Substitutions in a minibinder against Regulator of RpoS

The 67-residue minibinder covered a surface of Regulator of RpoS centered on a helix near the target's N-terminus, flanked by a strand on one side and by loops on the other. All gains, losses and neutral effects described here, like the structures behind them, were estimated by computation rather than measured.

Target sequence: MQNFYNICIIDDDSIYQYTITKTIRAYNLANDIMVFSDGEEALDFFIKNLDTSENLPDIILLDINMPIMDGYQFMDEYLKIKPRVGKKILIYMVSSSVDPNDIEKAKRIGEISDYIIKPIKPGELISIVSSFQNN

Starting binder sequence: MRRESEEDTEEDRRMFRRRKRQLMRYLAEDDPDGLAELEGADDDDPKSPYLLALLLFRMRRRRRRRQ

Predicted starting complex, target first:
């Protein structure tokens, strides 16, 4: 597959960052991969690049439990700038929690595409990329 | 921020090996079948990075339940 999409990983877990990046590359699913270890740093990057949408990712895999700015706090701030983001970005929230209450809370955020339990399966990554192309 | 250039850095490989060794010690105690799967995995198999992540999260979940 010719590399079509930029994928952004926002997750403080360094070993997961490594394994998910390797999985994305092994299945040839991304043009470029961006990695942030905290939500505040990621948000600052998005704000600085609002006028240059080609620098922004197409797909965000957003961890919920992070220090400094967690996934919910990131979404609160992202939604304030979303009207100025000049392209379609799909956001998937990811977590190790299987608690139905955590899943329900995340799904109430109307701007996320889905909630995914870590580690993301190769089939789920393939489906995410396929879904973007059909929209 | 770190942009991935599709190649591992030496620092990434050292960190990964350290964490993999730690995981293997835990699996020997709690999940010998998982250890056998990890030891038998081919590094060139595209599912190998996912297998490592899967075993890591499975072991973390077992530890939380015991504590």
């Amino acid at each position: 597959m010719q590399n079509f999409y930029n994928i952004c990983i926002i997750d403080d877990d360094s070993i997961y960052q490594y394994t998910i990046t390797k999985t994305i590359r092994a299945y040839n699913l991304a043009n470029d991969i961006m990695v942030f270890s905290d939500g505040e740093e990621a948000l600052d990057f998005f704000i600085k690049n609002l006028d240059t949408s080609e620098n922004l990712p197409d797909i965000i895999l957003l961890d919920i439990n992070m220090p400094i700015m967690d996934g919910y706090q990131f979404m609160d701030e992202y939604l304030k700038i979303k009207p100025r983001v000049g392209k379609k970005i799909l956001i998937y929230m990811v977590s190790s929690s299987v608690d139905p209450n955590d899943i329900e809370k995340a799904k109430r955020i109307g701007e996320i595409s889905d909630y995914i339990i870590k580690p993301i399966k190769p089939g789920e990554l393939i489906s995410i990329v396929s879904s973007f192309q059909n929209n | 921020m770190r942009r991935e250039s599709e190649e591992d850095t030496e620092e990434d490989r050292r960190m990964f090996r350290r964490r993999k060794r730690q995981l293997m010690r835990y699996l020997a105690e709690d999940d010998p079948d998982g250890l056998a799967e990890l030891e038998g995995a081919d590094d060139d198999d595209p599912k190998s990075p996912y297998l490592l992540a899967l075993l890591l999260f499975r072991m973390r979940r077992r530890r939380r339940r015991r504590q």

In the starting model, the binder's N-terminal loop ran along the target strand, forming backbone hydrogen bonds with I33 and V35. Binder helix 1 lay against target S14, I15 and Y18, while helix 3 spanned the target helix and the segment from K118 to P122. Each variant was made from, and compared with, the best design up to that point, called the baseline. Substitutions always refer to the binder.

F57I, in helix 3, gave a predicted loss. The phenylalanine had rested against target Y16, S96, K118 and P119, and the isoleucine variant could not be placed on the target with confidence. A shorter, β-branched side chain probably could not span this junction of helix and loops as the ring had.

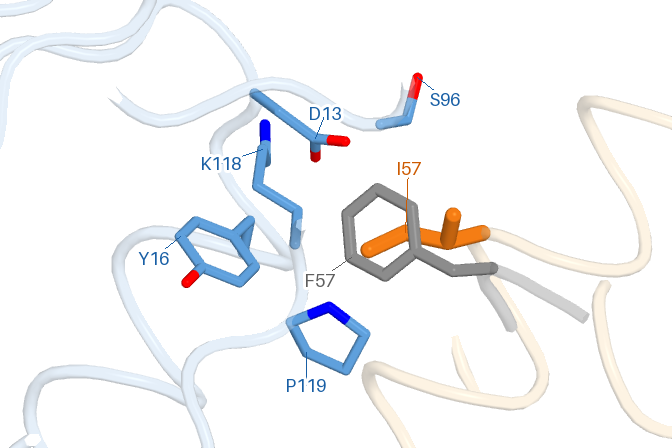
F57I is shown with target D13, Y16, S96, K118 and P119, with the old side chain gray, the new one orange and target residues blue. Here and below, any dashes link polar atoms that lie close in one sampled model; some don't hold up in repeat predictions, and the text doesn't count them.

D12P, in helix 1, ranked lower than the baseline. The aspartate had made no consistent contact with the target, yet the variant had no reliable binding mode. Proline lacks the amide hydrogen used in helical hydrogen bonding, so it may have distorted the helix that presented binder M15 and F16.

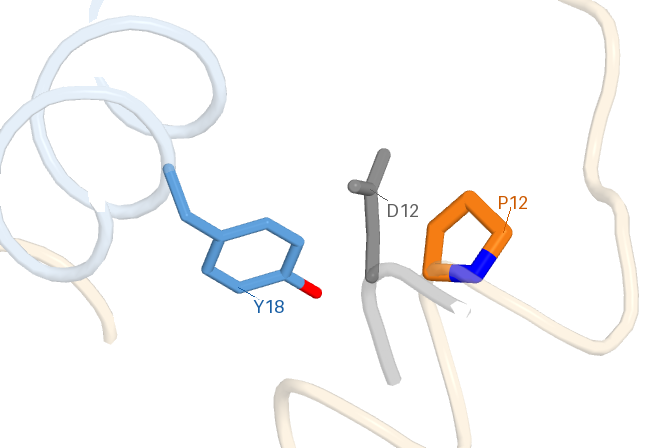
D12P is shown with target Y18.

E4F+Y50F was predicted to be neutral. In the N-terminal loop, F4 kept the contact with target T21 and the backbone pairing with I33, shifted its packing from I33 to V35, and added a backbone hydrogen bond to R25. In helix 3, F50 covered target P119 through P122 as the tyrosine had, suggesting that the hydroxyl was dispensable. Neither substitution was kept.

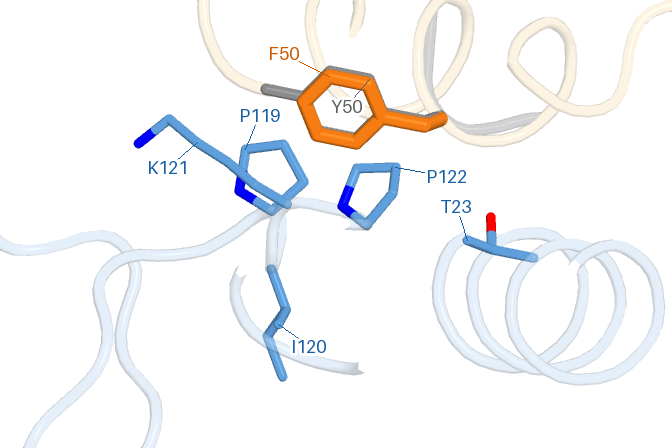
Y50F appears with target T23, P119, I120, K121 and P122.

M15N, in helix 1, left the ranking essentially unchanged and was not adopted. The shorter, polar asparagine gave up the methionine's contact with target S14, and binder D8 lost its hydrogen bond and packing with target Y18. These interactions apparently contributed little.

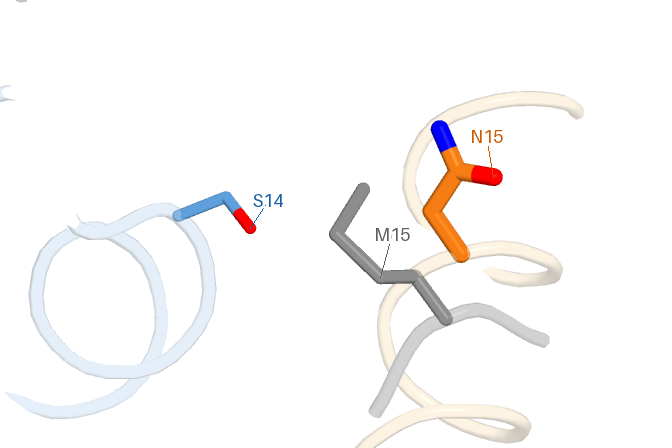
M15N is drawn with target S14.

Y50V+F57Y produced a large predicted loss. The original rings in helix 3 had both touched target P119 and its neighbors, and no dependable complex emerged after their replacement. Valine may have covered too little of this surface, or the added hydroxyl at position 57 may have fitted poorly; the two effects were not separated.

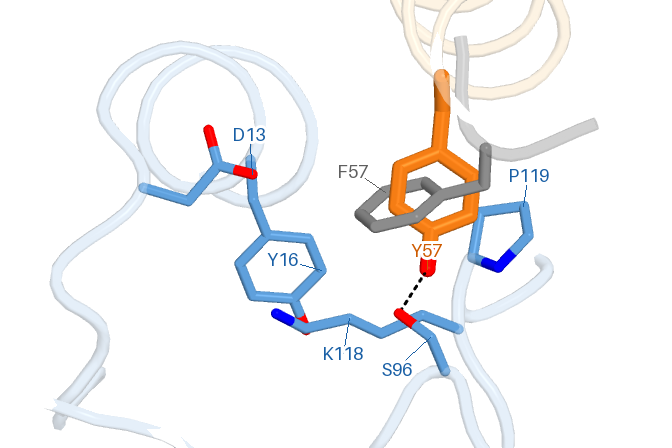
F57Y is shown with target D13, Y16, S96, K118 and P119.

With F16G, predicted binding was weaker. The phenylalanine had joined helix 1 to target I15 and Y18, and without it the binder's placement became uncertain. Glycine offers no side chain for hydrophobic packing and also destabilizes helices, either of which could account for the loss.

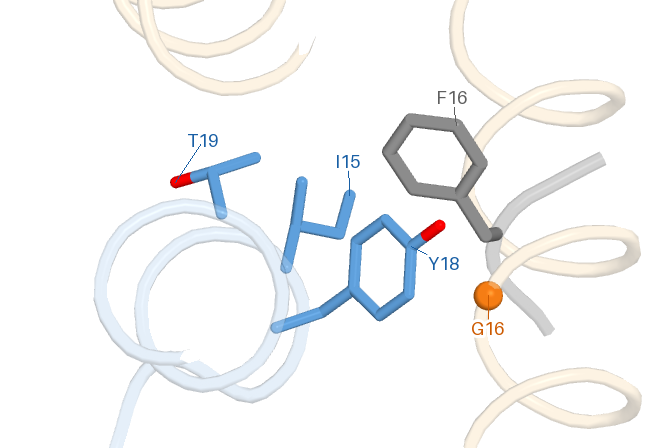
F16G appears with target I15, Y18 and T19.

F16S+P46I ranked far lower. It replaced the ring against target I15 and Y18 with a small polar group and removed the loop proline that had met target A26 and Y27. The bound arrangement could not be modelled reliably. As with F16G, the result suggested a need for hydrophobic bulk at position 16, although an altered loop before helix 3 may have contributed.

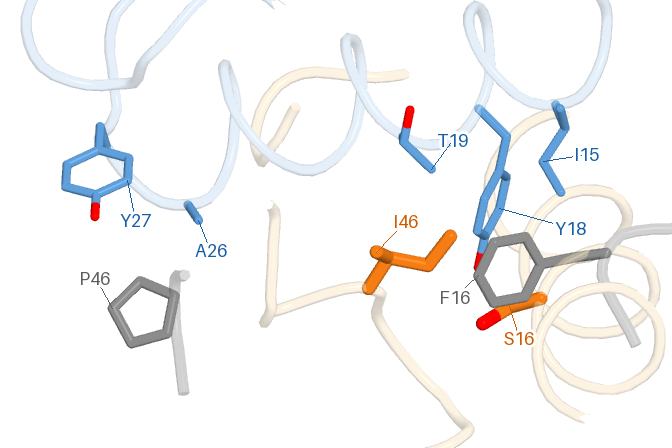
F16S+P46I is laid onto the earlier design's pose, with target I15, Y18, T19, A26 and Y27.

P46W+R60H was computed to be strongly unfavorable, and again yielded no trustworthy complex. R60, in helix 3, had formed a salt bridge with target D13, which the shorter, mostly uncharged histidine would be unlikely to preserve. Tryptophan may also have been too bulky for the proline's place beside target A26 and Y27.

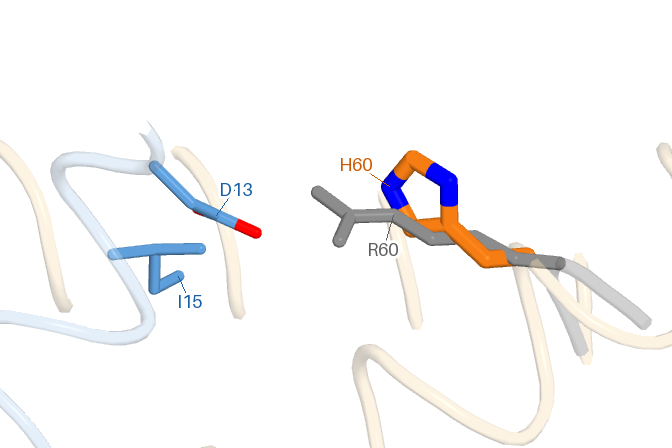
R60H is shown with target D13 and I15, the variant laid onto the earlier design's pose.

E4V+D8P gave a predicted gain and became the baseline. V4 retained the packing against target T21 and I33 and the backbone pairing with I33, adding a backbone hydrogen bond to R25. P8 had no stable contact, whereas D8 had engaged target Y18 and formed a salt bridge with K22. The R25 bond had also appeared in the neutral E4F+Y50F, so contacts alone did not explain the gain. Valine's preference for extended conformations, proline's rigidity or both may have helped order the loop.

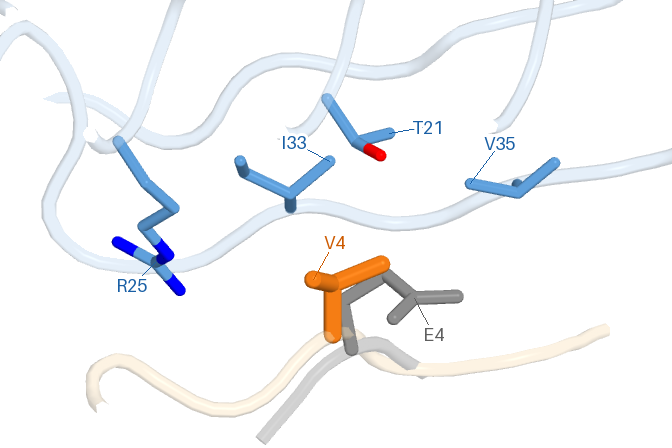
E4V is drawn with target T21, R25, I33 and V35.

R19E+R60I was predicted to be deleterious. In helix 1, R19 had only grazed target S14 and I15; E19 hydrogen-bonded to the former and packed against the latter, but brought a negative charge close to target D13. I60 lost the salt bridge to that same aspartate and only brushed target S96. Poorer electrostatics around D13 probably outweighed new packing of binder F16, L23 and L52 against target I15.

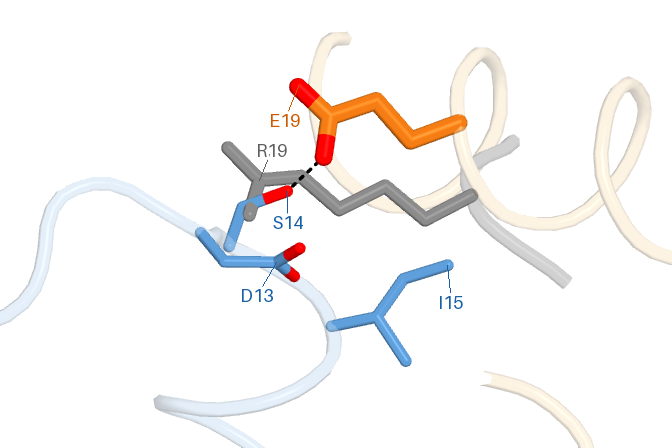
R19E is shown with target D13, S14 and I15, the old binder laid onto the new pose.

L52F, in helix 3, produced a large predicted gain and was carried forward. The leucine had contacted target T19, whereas the phenylalanine reached both T19 and I15. In helix 1, binder M15 and F16 gained contacts with target I15, and binder D12 with target Y18, although binder A53 lost its contact with target Y16. The larger ring plausibly completed a hydrophobic cluster that seated both binder helices around target I15.

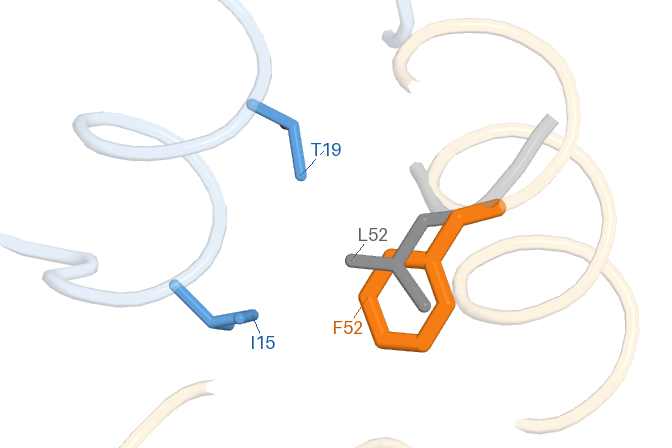
L52F appears with target I15 and T19.

Predicted binding was much weaker with R2F+R60L. R2 had hydrogen-bonded to target Q17 and paired with the backbone of V35. F2 instead took the place of binder M1 against target M34, F36 and F45, and the strand pairing slipped by one residue, to binder R3 and S5. L60 made no lasting contact in place of the salt bridge to target D13. The shifted register, the missing charge or both could have been responsible.

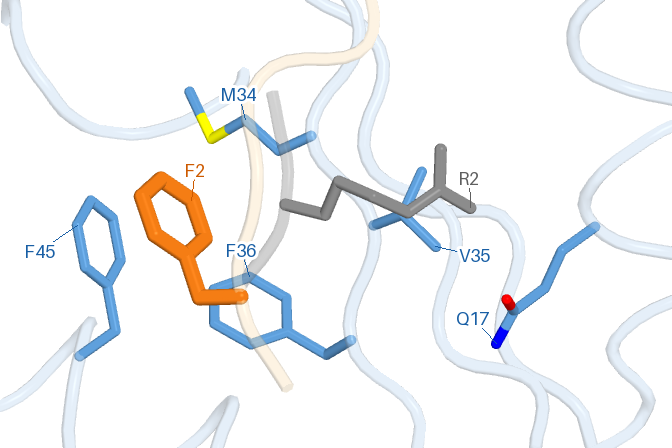
R2F is drawn with target Q17, M34, V35, F36 and F45.

E6D+R19A ranked about level with the baseline and was not retained. D6 formed a salt bridge with target R25, which E6 had scarcely reached. A19 still touched target I15, as the arginine did in this baseline, while binder F16 lost that contact. Unless the effects cancelled, position 19 did not need a long, positive side chain.

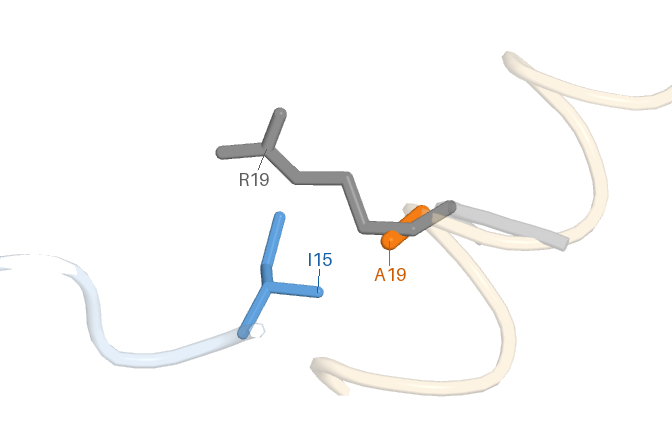
R19A is shown with target I15.

The computed effect of M1G was neutral, leaving the baseline in place. Glycine preserved the backbone hydrogen bond to target E41 but gave up the methionine's packing against target M34, F36 and F45. That hydrophobic patch seemed to add little, perhaps because a residue at the chain end is mobile.

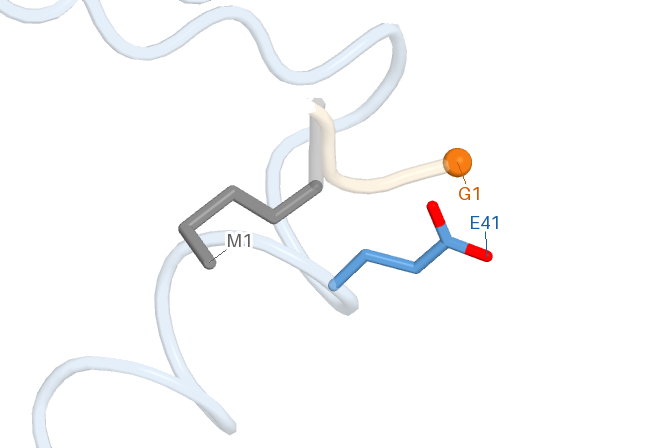
M1G appears with target E41, the old binder laid onto the new pose.

E6M+K47Q resulted in a predicted loss. M6 formed a backbone hydrogen bond to target R25 as binder V4 lost its own, and Q47 in helix 3, like the lysine, made only marginal contact with target Y27. Binder F16 lost its packing against target I15, and binder R61 its hydrogen bond to the target S96 backbone. Those last two contacts had also disappeared in neutral variants, so the cause remained unclear.

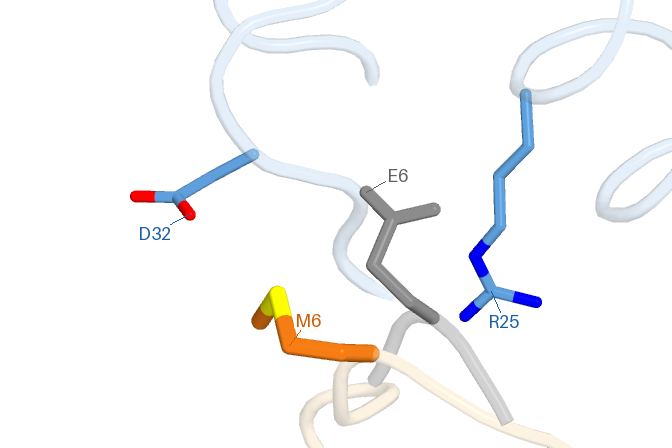
E6M is drawn with target R25 and D32.

S5P+L54K ranked higher and was adopted. P5, like the serine, only skimmed target R25. In helix 3, K54 made less contact with target P119 than the leucine had, and binder R61 lost its hydrogen bond to target S96, so the contacts did not account for the gain. Proline may have stiffened the N-terminal loop, or lysine may have suited a partly exposed position at the interface edge.

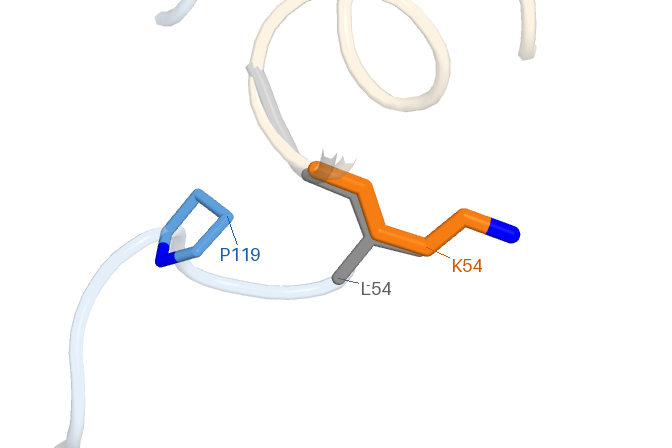
L54K is shown with target P119.

The best design overall carried E4V+S5P+D8P+L52F+L54K. It ranked far higher than the starting design, and its interface was predicted with confidence.

Final binder sequence: MRRVPEEPTEEDRRMFRRRKRQLMRYLAEDDPDGLAELEGADDDDPKSPYLFAKLLFRMRRRRRRRQ

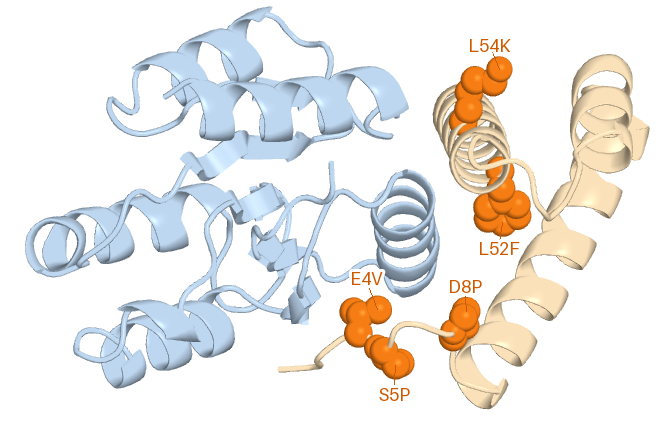
The whole final complex is shown with the target pale blue, the binder pale orange and the side chains that differ from the start as orange spheres.

Taken together, the predictions favored a binder that surrounded target I15, Y18 and T19 with large hydrophobic side chains, notably binder F16 and F52, with M15 and L56 alongside. L52F was the only gain traced to a single substitution. Around target P119, they favored aromatic rings: phenylalanine at binder position 57, and tyrosine or phenylalanine at 50. Arginine was preferred at binder position 60, opposite target D13, although every replacement there was accompanied by another substitution. Along the target strand, the favored arrangement was backbone pairing through binder R2 and V4, followed by prolines at 5 and 8; the valine, the prolines and binder K54 were supported only as members of pairs.

The predictions disfavored small or aliphatic replacements for the binder's interface rings and proline within helix 1. Less directly, they argued against a negative charge near target D13, bulky replacements for binder P46, and an aromatic residue at binder position 2 that could shift the strand register. Binder positions 1, 15 and 19 tolerated smaller uncharged residues, indicating that not every modelled contact was needed for predicted binding.